Changes to a minibinder against a putative 3-methyladenine DNA glycosylase

The target is a putative 3-methyladenine DNA glycosylase from Lactobacillaceae.

Target sequence: MATSQTALKQFLARDTVTVARDLLGCQLRYQTAQGVLAGYIVETEAYLGQQDQAAHAYAGRRTKSNQALYAAAGTIYIYSIYGQFLLNVITQAVNVPQGVLIRGLEPCFGQNIMAAHRGLTATTPQLTNGPGKLMQALGIQDLTLNETLYNTGTLSLDCQQRRWPQRIATSGRIGVPHKAKWTTAPLRFYVAGNAYVSKIAKRDCQSNQGWRQDDMKNEGQYGMD

Starting binder sequence: MLTREERIDSFVKRFKSYLKSKGSDNKEDYEFDLYALYEVIDEVLEREGFDSDEQEEIEKRLY

This is the structural model for those sequences.
């Protein structure tokens, strides 16, 4: 059963920190002429809008580039800087300018095409272990999807066959110096032990990539089978 | 042939010039662009071919 835009909107129209955690293990999928490119989201950051000194909408700021933040949950927000593109998922409600930055993907489909886009082999975390890297791997290098909706065109989120992190690690957001309490605010979330988390040390990677191995309902077995 | 220091200095100057041109006429827009940039700075520096010590030095100068 395909995830409807309405069901996705309800999933994303929640507390932004909750969404940032719940997006871990969801699949980000992009349809190209060459096939589907996809990966599991392994690293996110929450941006809390008008109160958040690191957010694009801090103090109610509205600019030409940040209009997507004020749109409905499930809006695609792409921001570009210095030749890099950053993909965000808009949360909450219309005029509540909050969202989640996707910082890392573990590829599951189309790795050869992603590698070609990146000029890399498909076997290394360098393919998609950063917010700009993953966008280059997907081949999304312009703003044409900006302000459009997930699951209505070529870019979609699928959380119905979500993998479940064994442990979600939390830290301060990357690149937020000198913003008082917002510098250390625990708004970065990631699948502990996954090799595609940005800046992870090789010795901290786990063979199971940080996913639950006894998946589905991890509260024990209740079935008669 | 550029020395290590000349490569670092050249990059910092180009980067600051880029931020100035994008940030335009007010401090808030400049700071906003600087934060967006910090989300991806490691990726930019890796693409430019700087090692980790060089990246640390560049980040200090951008601050």
């Amino acid at each position: 059963m395909a995830t409807s835009q309405t069901a996705l909107k309800q999933f994303l129209a929640r507390d932004t920190v909750t969404v940032a955690r719940d997006l871990l293990g969801c699949q980000l999928r992009y349809q190209t002429a060459q096939g589907v490119l996809a990966g599991y989201i392994v690293e996110t950051e929450a941006y809390l809008g008008q109160q958040d000194q690191a957010a694009h909408a801090y103090a109610g700021r509205r600019t030409k580039s940040n209009q997507a933040l004020y749109a409905a949950a499930g809006t695609i927000y792409i921001y570009s800087i210095y030749g890099q593109f950053l993909l965000n998922v808009i949360t909450q409600a219309v005029n509540v300018p909050q969202g989640v930055l996707i910082r890392g993907l573990e590829p599951c489909f189309g790795q050869n095409i992603m590698a070609a886009h990146r000029g890399l082999t498909a076997t290394t975390p360098q393919l998609t272990n950063g917010p700009g890297k993953l966008m280059q791997a997907l081949g999304i290098q312009d703003l044409t999807l900006n302000e459009t909706l997930y699951n209505t065109g070529t870019l979609s989120l699928d959380c119905q066959q979500r993998r479940w992190p064994q442990r979600i690690a939390t830290s301060g957001r990357i690149g937020v110096p000198h913003k008082a309490k917002w510098t250390t605010a625990p708004l970065r979330f990631y699948v502990a032990g996954n090799a595609y988390v940005s800046k992870i040390a090789k010795r901290d990677c786990q063979s199971n990539q940080g996913w639950r191995q006894d998946d589905m309902k991890n509260e024990g077995q209740y079935g008669m089978d | 042939m550029l020395t290590r220091e000349e490569r670092i200095d050249s990059f910092v100057k180009r980067f600051k010039s880029y931020l100035k041109s994008k940030g335009s006429d007010n401090k808030e827009d400049y700071e906003f662009d600087l934060y967006a940039l910090y989300e991806v700075i490691d990726e930019v520096l890796e693409r430019e071919g700087f090692d980790s010590d060089e990246q640390e030095e560049i980040e200090k100068r951008l601050y």

All structures and binding effects described here are predicted by computation, and none has been measured in a laboratory.

The first design changes Tyr38 to Met in the binder's second helix and gives a predicted gain. The tyrosine lies against Gly175 and Pro177 in a target loop, whereas methionine keeps only Gly175. Binder Glu39 also loses its salt bridge to target Arg103, and binder Arg47 its hydrogen bond to the backbone of target Tyr82, so the contacts do not explain the gain. This design becomes the parent sequence, on which further changes are made.

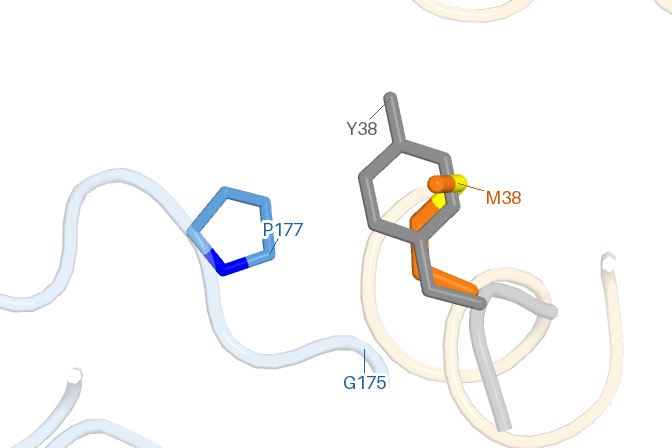
Tyr38 to Met, with the old side chain in gray, the new one in orange, and target Gly175 and Pro177 in blue. Each close-up shows one of several predicted models, with close polar atoms joined by dashes; the text counts only contacts that most of the models share.

Changing Asp29 to Gln, Glu39 to Lys and Arg47 to Asp, all in the second helix, brings a predicted gain. Gln29 meets target Arg61 with a hydrogen bond in place of a salt bridge, and position 47 gives up its marginal contacts. Lys39 keeps the hydrogen bond to target Tyr47 and adds one to the backbone of target Ile174. In the starting design, Glu39 sits close to the like charge of target Glu45, so a positive side chain plausibly suits this spot better. The individual effects cannot be separated, and all three changes enter the parent sequence.

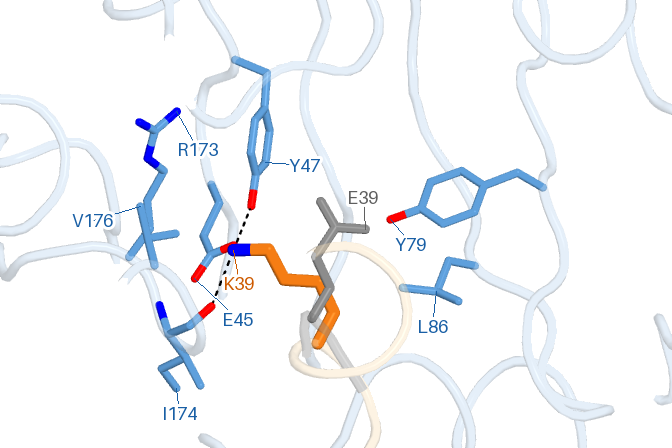
Glu39 to Lys among target Glu45, Tyr47, Leu86 and Ile174.

Lys39 to Ala produces a predicted loss and is dropped. The alanine's backbone hydrogen-bonds to target Arg103, but the lysine's links to target Tyr47, Leu86 and Ile174 disappear. New hydrogen bonds from binder Lys22 and Asp33 to target Tyr79 do not compensate, which suggests that length and a polar tip matter at position 39.

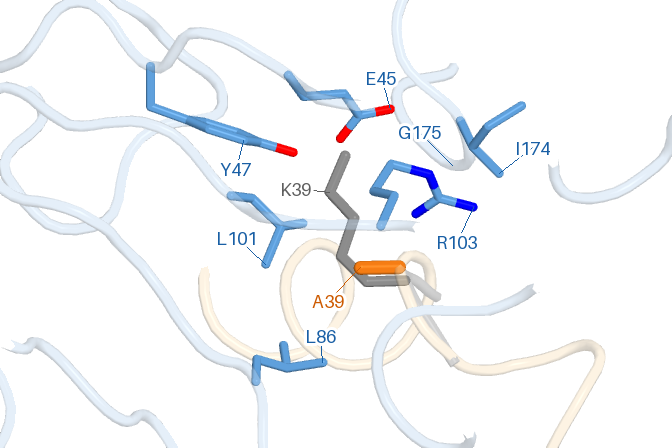
Lys39 to Ala near target Tyr47, Leu86, Arg103 and Ile174.

With Glu31 to Asn, Met38 to Trp and Tyr63 to Phe together, predicted binding is about the same. Asn31 loses the salt bridge to target Lys179, Trp38 reaches target Pro177 as well as Gly175, and Phe63, at the binder's end, stays against target Pro177 and His178. Binder Phe15 and Ala36 lose packing contacts. Opposing effects may cancel, and the parent sequence stands.

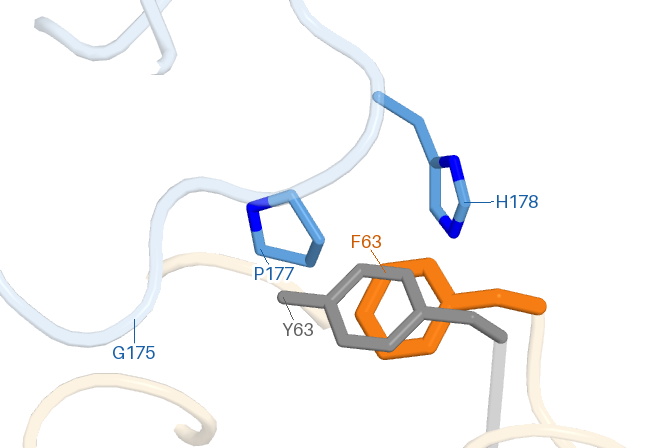
Tyr63 to Phe beside target Gly175, Pro177 and His178.

Leu37 to Glu causes a large predicted loss and is discarded. The leucine, midway along the second helix, rests against target Ile81 and Tyr82. With glutamate, the binder cannot be placed reliably on the target, so there are no new contacts to inspect. The likely cause is the cost of pressing a charge against a largely nonpolar patch.

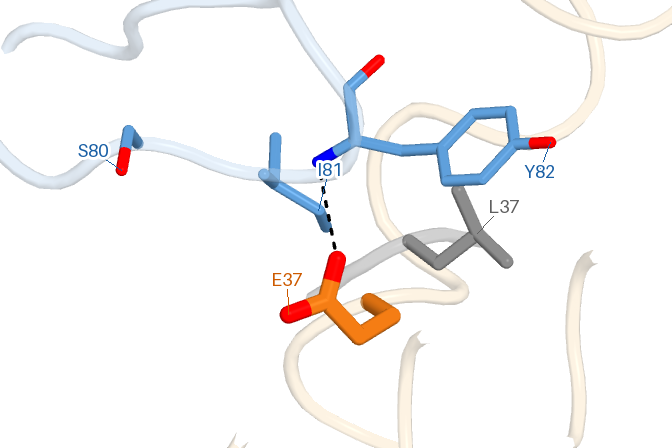
Leu37 to Glu beside target Ser80, Ile81 and Tyr82.

Pairing Phe15 to Trp with Lys39 to Tyr gives a large predicted loss, and neither is kept. In the parent sequence, Phe15 in the first helix touches target Tyr82, while Lys39 hydrogen-bonds to target Tyr47 and Ile174. No dependable model of the new complex emerges. Either bulkier side chain might crowd its site, and tyrosine also removes the positive charge, but the blame cannot be assigned.

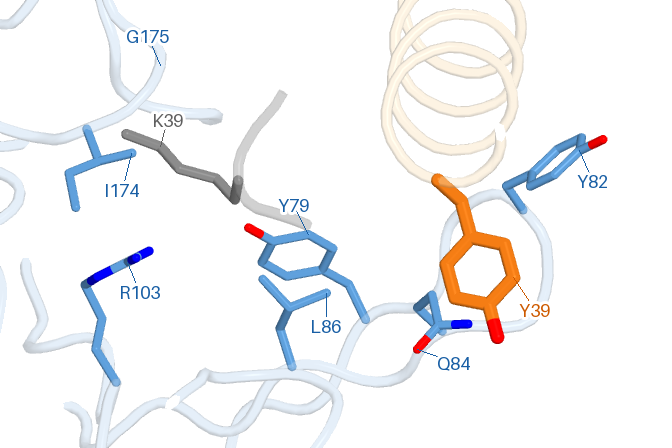
Lys39 to Tyr, overlaid on the parent's pose, with target Tyr79, Leu86, Arg103 and Ile174.

A predicted loss follows from Ala36 to Phe. The alanine fits against target Tyr79 and Ile81, while the ring keeps Tyr79 and exchanges Ile81 for target His56. Nearby, binder Glu31 loses its salt bridge to target Lys179, and binder Phe32 leaves target Tyr58. The rigid ring may displace this part of the second helix, and the parent sequence retains alanine.

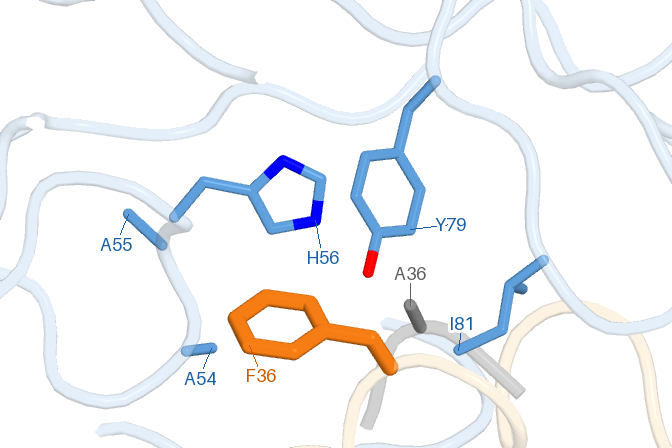
Ala36 to Phe among target His56, Tyr79 and Ile81.

The design with Arg14 to Trp, Leu19 to Gly and Glu43 to Asn shows a predicted loss and is set aside. Trp14 makes fuller contact with target Tyr82 than arginine does. Asn43 gains a hydrogen bond to target Gln84 and keeps the one to the target backbone at Lys133, but loses that at Gly132. Position 19 has no lasting target contact either way, yet glycine tends to destabilize helices, which could explain why binder Phe15, Tyr18 and Lys22 all lose interactions with target Ile81 or Tyr82.

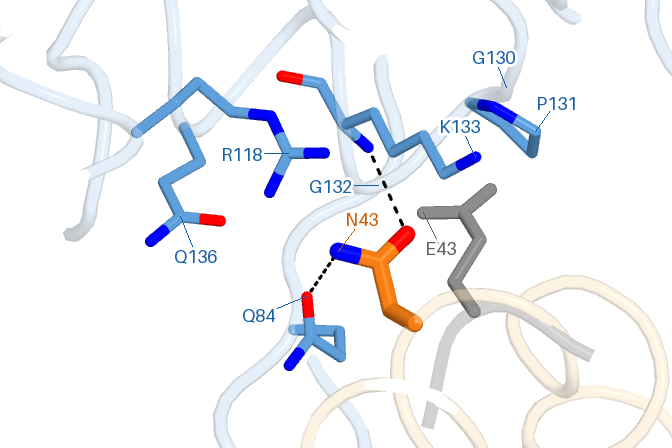
Glu43 to Asn near target Gln84, Gly130, Gly132 and Lys133.

Arg14 to Tyr, Tyr18 to Glu and Glu46 to Leu add up to a predicted loss, leaving the parent sequence as it is. Tyr14 settles against target Tyr82. Glu18 still touches that residue but lacks the tyrosine's hydrogen bond to its backbone and the contact with target Ile81. Leu46 forfeits the salt bridge to target Lys133. Either sacrifice could outweigh the added aromatic contact.

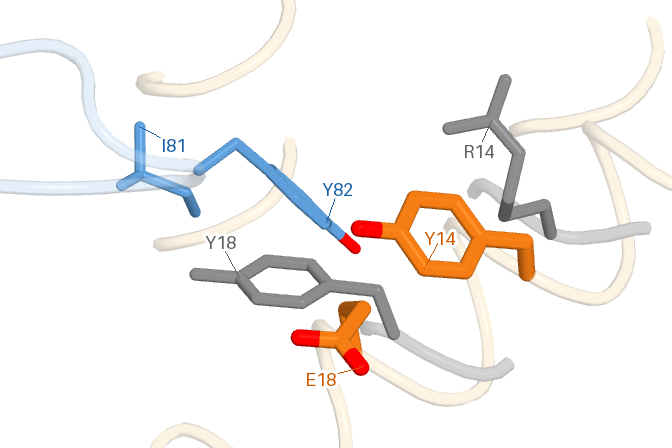
Tyr18 to Glu and Arg14 to Tyr beside target Ile81 and Tyr82.

Shortening Glu43 to Asp and Glu46 to Asp yields a predicted gain, and both join the parent sequence. Asp43 preserves the hydrogen bonds to the target backbone at Gly132 and Lys133, near the start of a helix, where exposed amide groups typically welcome a carboxylate. Asp46 keeps the salt bridge to Lys133 and now lies against it too, while binder Asp47 gains a salt bridge to target Arg118. The shorter acids may seat this stretch more snugly, although binder Phe32 and Tyr63 lose some contact.

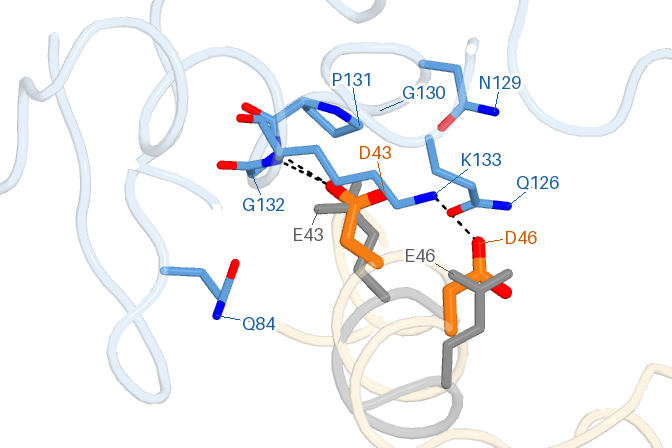
Glu43 to Asp and Glu46 to Asp beside target Gly130, Gly132 and Lys133.

Phe32 to Pro with Tyr35 to Ser results in a predicted loss and is not carried forward. Proline gives up the phenylalanine's contacts with target His56 and Arg61. Serine only grazes target Gly175 and Lys179, whereas tyrosine rests against the latter. Lost aromatic surface and proline's tendency to distort a helix are both plausible causes.

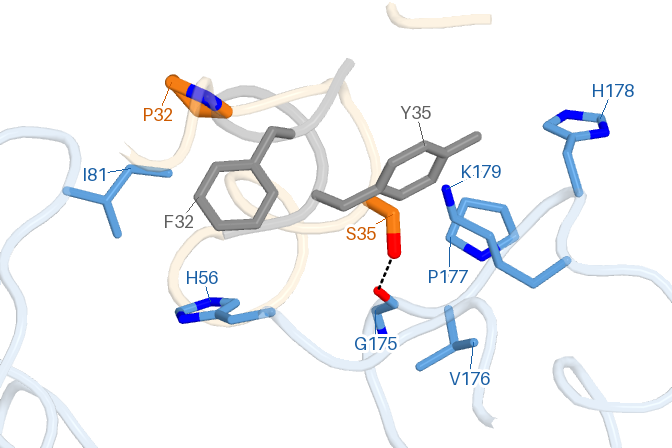
Tyr35 to Ser and Phe32 to Pro with target His56, Gly175 and Lys179.

Ala36 to Ile leaves predicted binding essentially unchanged, so alanine stays. Isoleucine touches target His56 and Ile81 in addition to Tyr79, while binder Lys39 loses contact with target Leu86. Taken with the phenylalanine design, this suggests that position 36 tolerates moderate bulk without profiting from it.

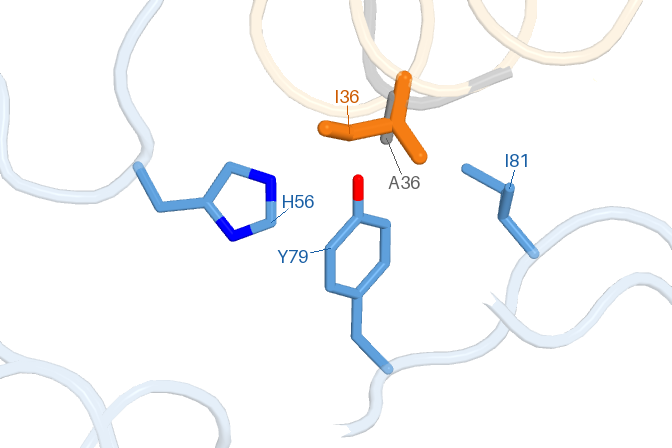
Ala36 to Ile among target His56, Tyr79 and Ile81.

Changing Tyr63 to Ser makes no appreciable difference to predicted binding and is not adopted. The tyrosine leans on target Pro177, and serine finds no consistent partner. This contact at the end of the chain appears to contribute little.

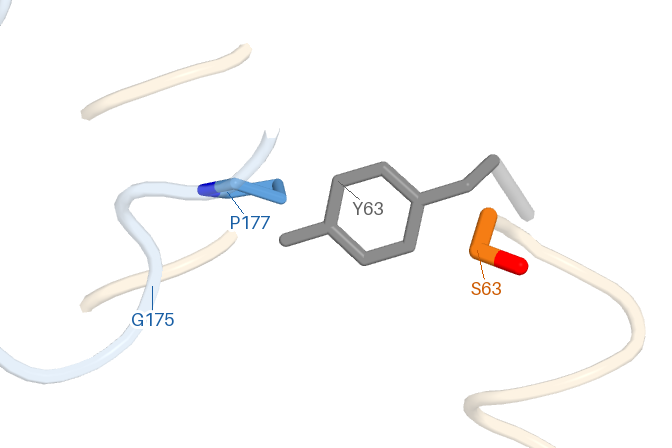
Tyr63 to Ser near target Gly175 and Pro177.

Val44 to Ile delivers a large predicted gain and enters the parent sequence. Both side chains sit against target Tyr82 and Gln84, so the extra carbon may simply fill that space better. Elsewhere, binder Tyr35 gains a hydrogen bond to the backbone of target Pro177 and binder Tyr63 regains target His178, while binder Leu37 and Lys39 lose touch with target Ile81 and Leu86, respectively. A small shift of the whole binder may therefore contribute.

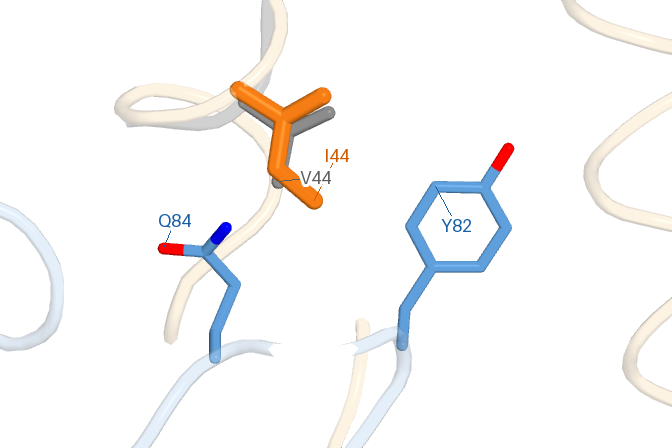
Val44 to Ile beside target Tyr82 and Gln84.

Combining Phe32 to Tyr with Glu54 to Asp leads to a large predicted loss, and both are dropped. In the parent sequence, Phe32 lies against target Arg61, and Glu54 in the third helix has no stable target contact. The new design has no trustworthy bound arrangement, so contacts cannot show why such conservative changes cost so much.

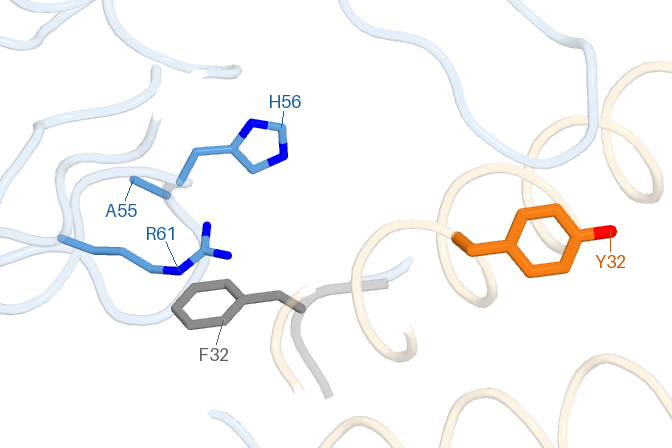
Phe32 to Tyr, overlaid on the parent's pose, with target Ala55, His56 and Arg61.

Ser52 to Asp is predicted to be neutral, and serine remains. Neither residue engages the target from this spot in the third helix, which is consistent with the added charge having little effect.

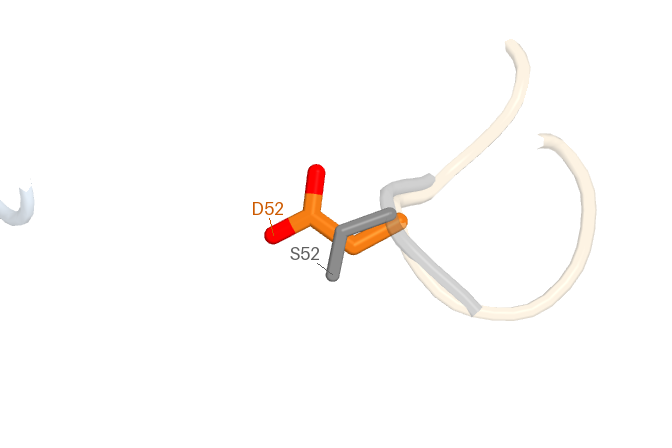
Ser52 to Asp, with no target residue close enough to draw.

Asp33 to Tyr, Tyr35 to Asp and Gln55 to Ser together give neither a predicted gain nor a loss, and none is kept. Position 33 touches target Ile81 either way, and position 55 stays out of contact. Asp35 trades the tyrosine's packing along target Val176, Pro177 and Lys179, and its hydrogen bond, for a salt bridge to Lys179. That charge pair may offset the missing ring, though the other changes obscure its effect.

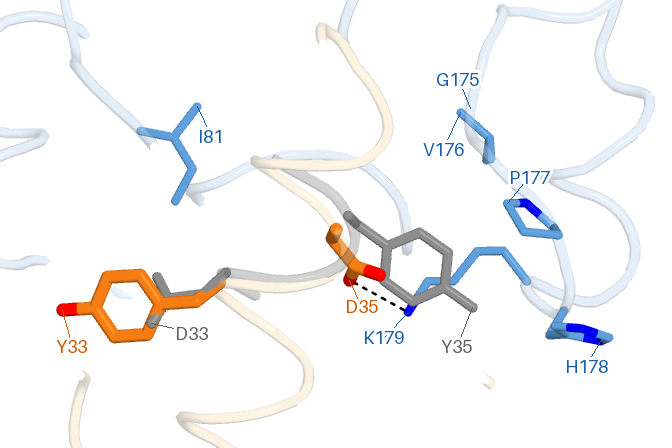
Tyr35 to Asp and Asp33 to Tyr with target Ile81, Val176, Pro177 and Lys179.

On its own, Glu54 to Asp gives a predicted loss, so glutamate stays. Neither side chain holds a target contact, and although binder Tyr35 slips off target Val176, the contacts offer no direct explanation. Aspartate's weaker preference for helices may matter here. The loss is smaller than when Tyr32 is also present, which suggests that the tyrosine adds to the damage in that pairing.

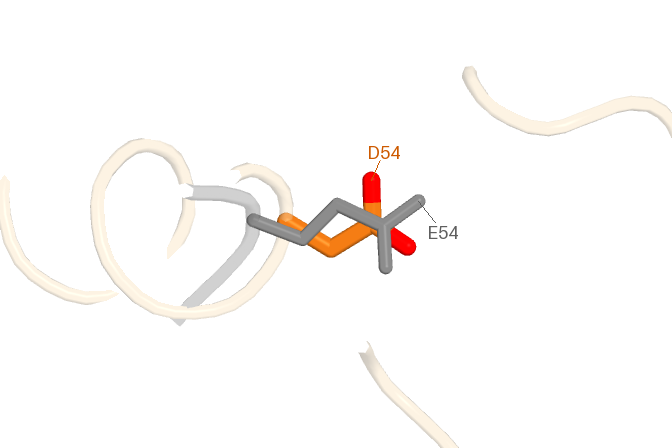
Glu54 to Asp, with no target residue near enough to show.

The best design overall is the one produced by Val44 to Ile. It carries Gln29, Met38, Lys39, Asp43, Ile44, Asp46 and Asp47, has a confidently modelled interface, and shows a large predicted gain over the start.

Final binder sequence: MLTREERIDSFVKRFKSYLKSKGSDNKEQYEFDLYALMKVIDDILDDEGFDSDEQEEIEKRLY

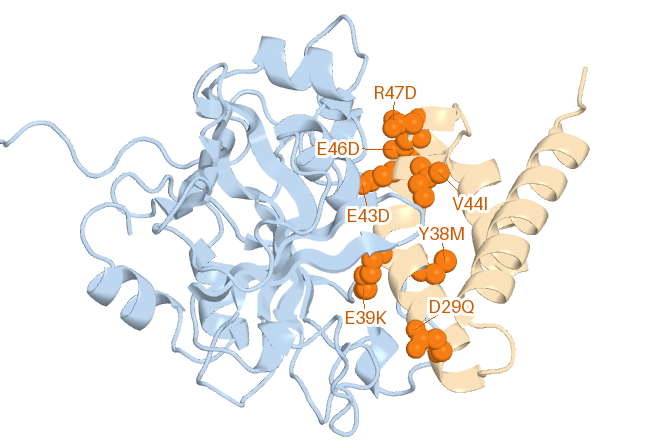
The whole final complex, with the target in pale blue, the binder in pale orange and the side chains that differ from the start as orange spheres.

The predictions favor a binder whose second helix carries most of the interface, with nonpolar cover around target Ile81 and Tyr82. Binder Leu37 and Ile44 supply that cover, helped by Phe15 and Tyr18 from the first helix, and isoleucine is strongly preferred to valine at position 44. Methionine is favored over tyrosine at position 38, and alanine is enough at 36.

The polar sites favor matched charges. Binder position 39 does best with lysine, which in the final model forms a salt bridge to target Glu45 and hydrogen bonds to target Tyr47 and the Ile174 backbone. Short acids at binder positions 43, 46 and 47 suit target Gly132, Lys133 and Arg118, although their support comes only from combined changes.

The predictions argue against glutamate at binder position 37, phenylalanine at 36, alanine at 39 and aspartate at 54. With less certainty, they also discourage glycine or proline within the helices and the replacement of Phe15, Tyr18 or Phe32. Positions 52 and 63 appear more forgiving, and extra contacts alone are no assurance of a predicted gain.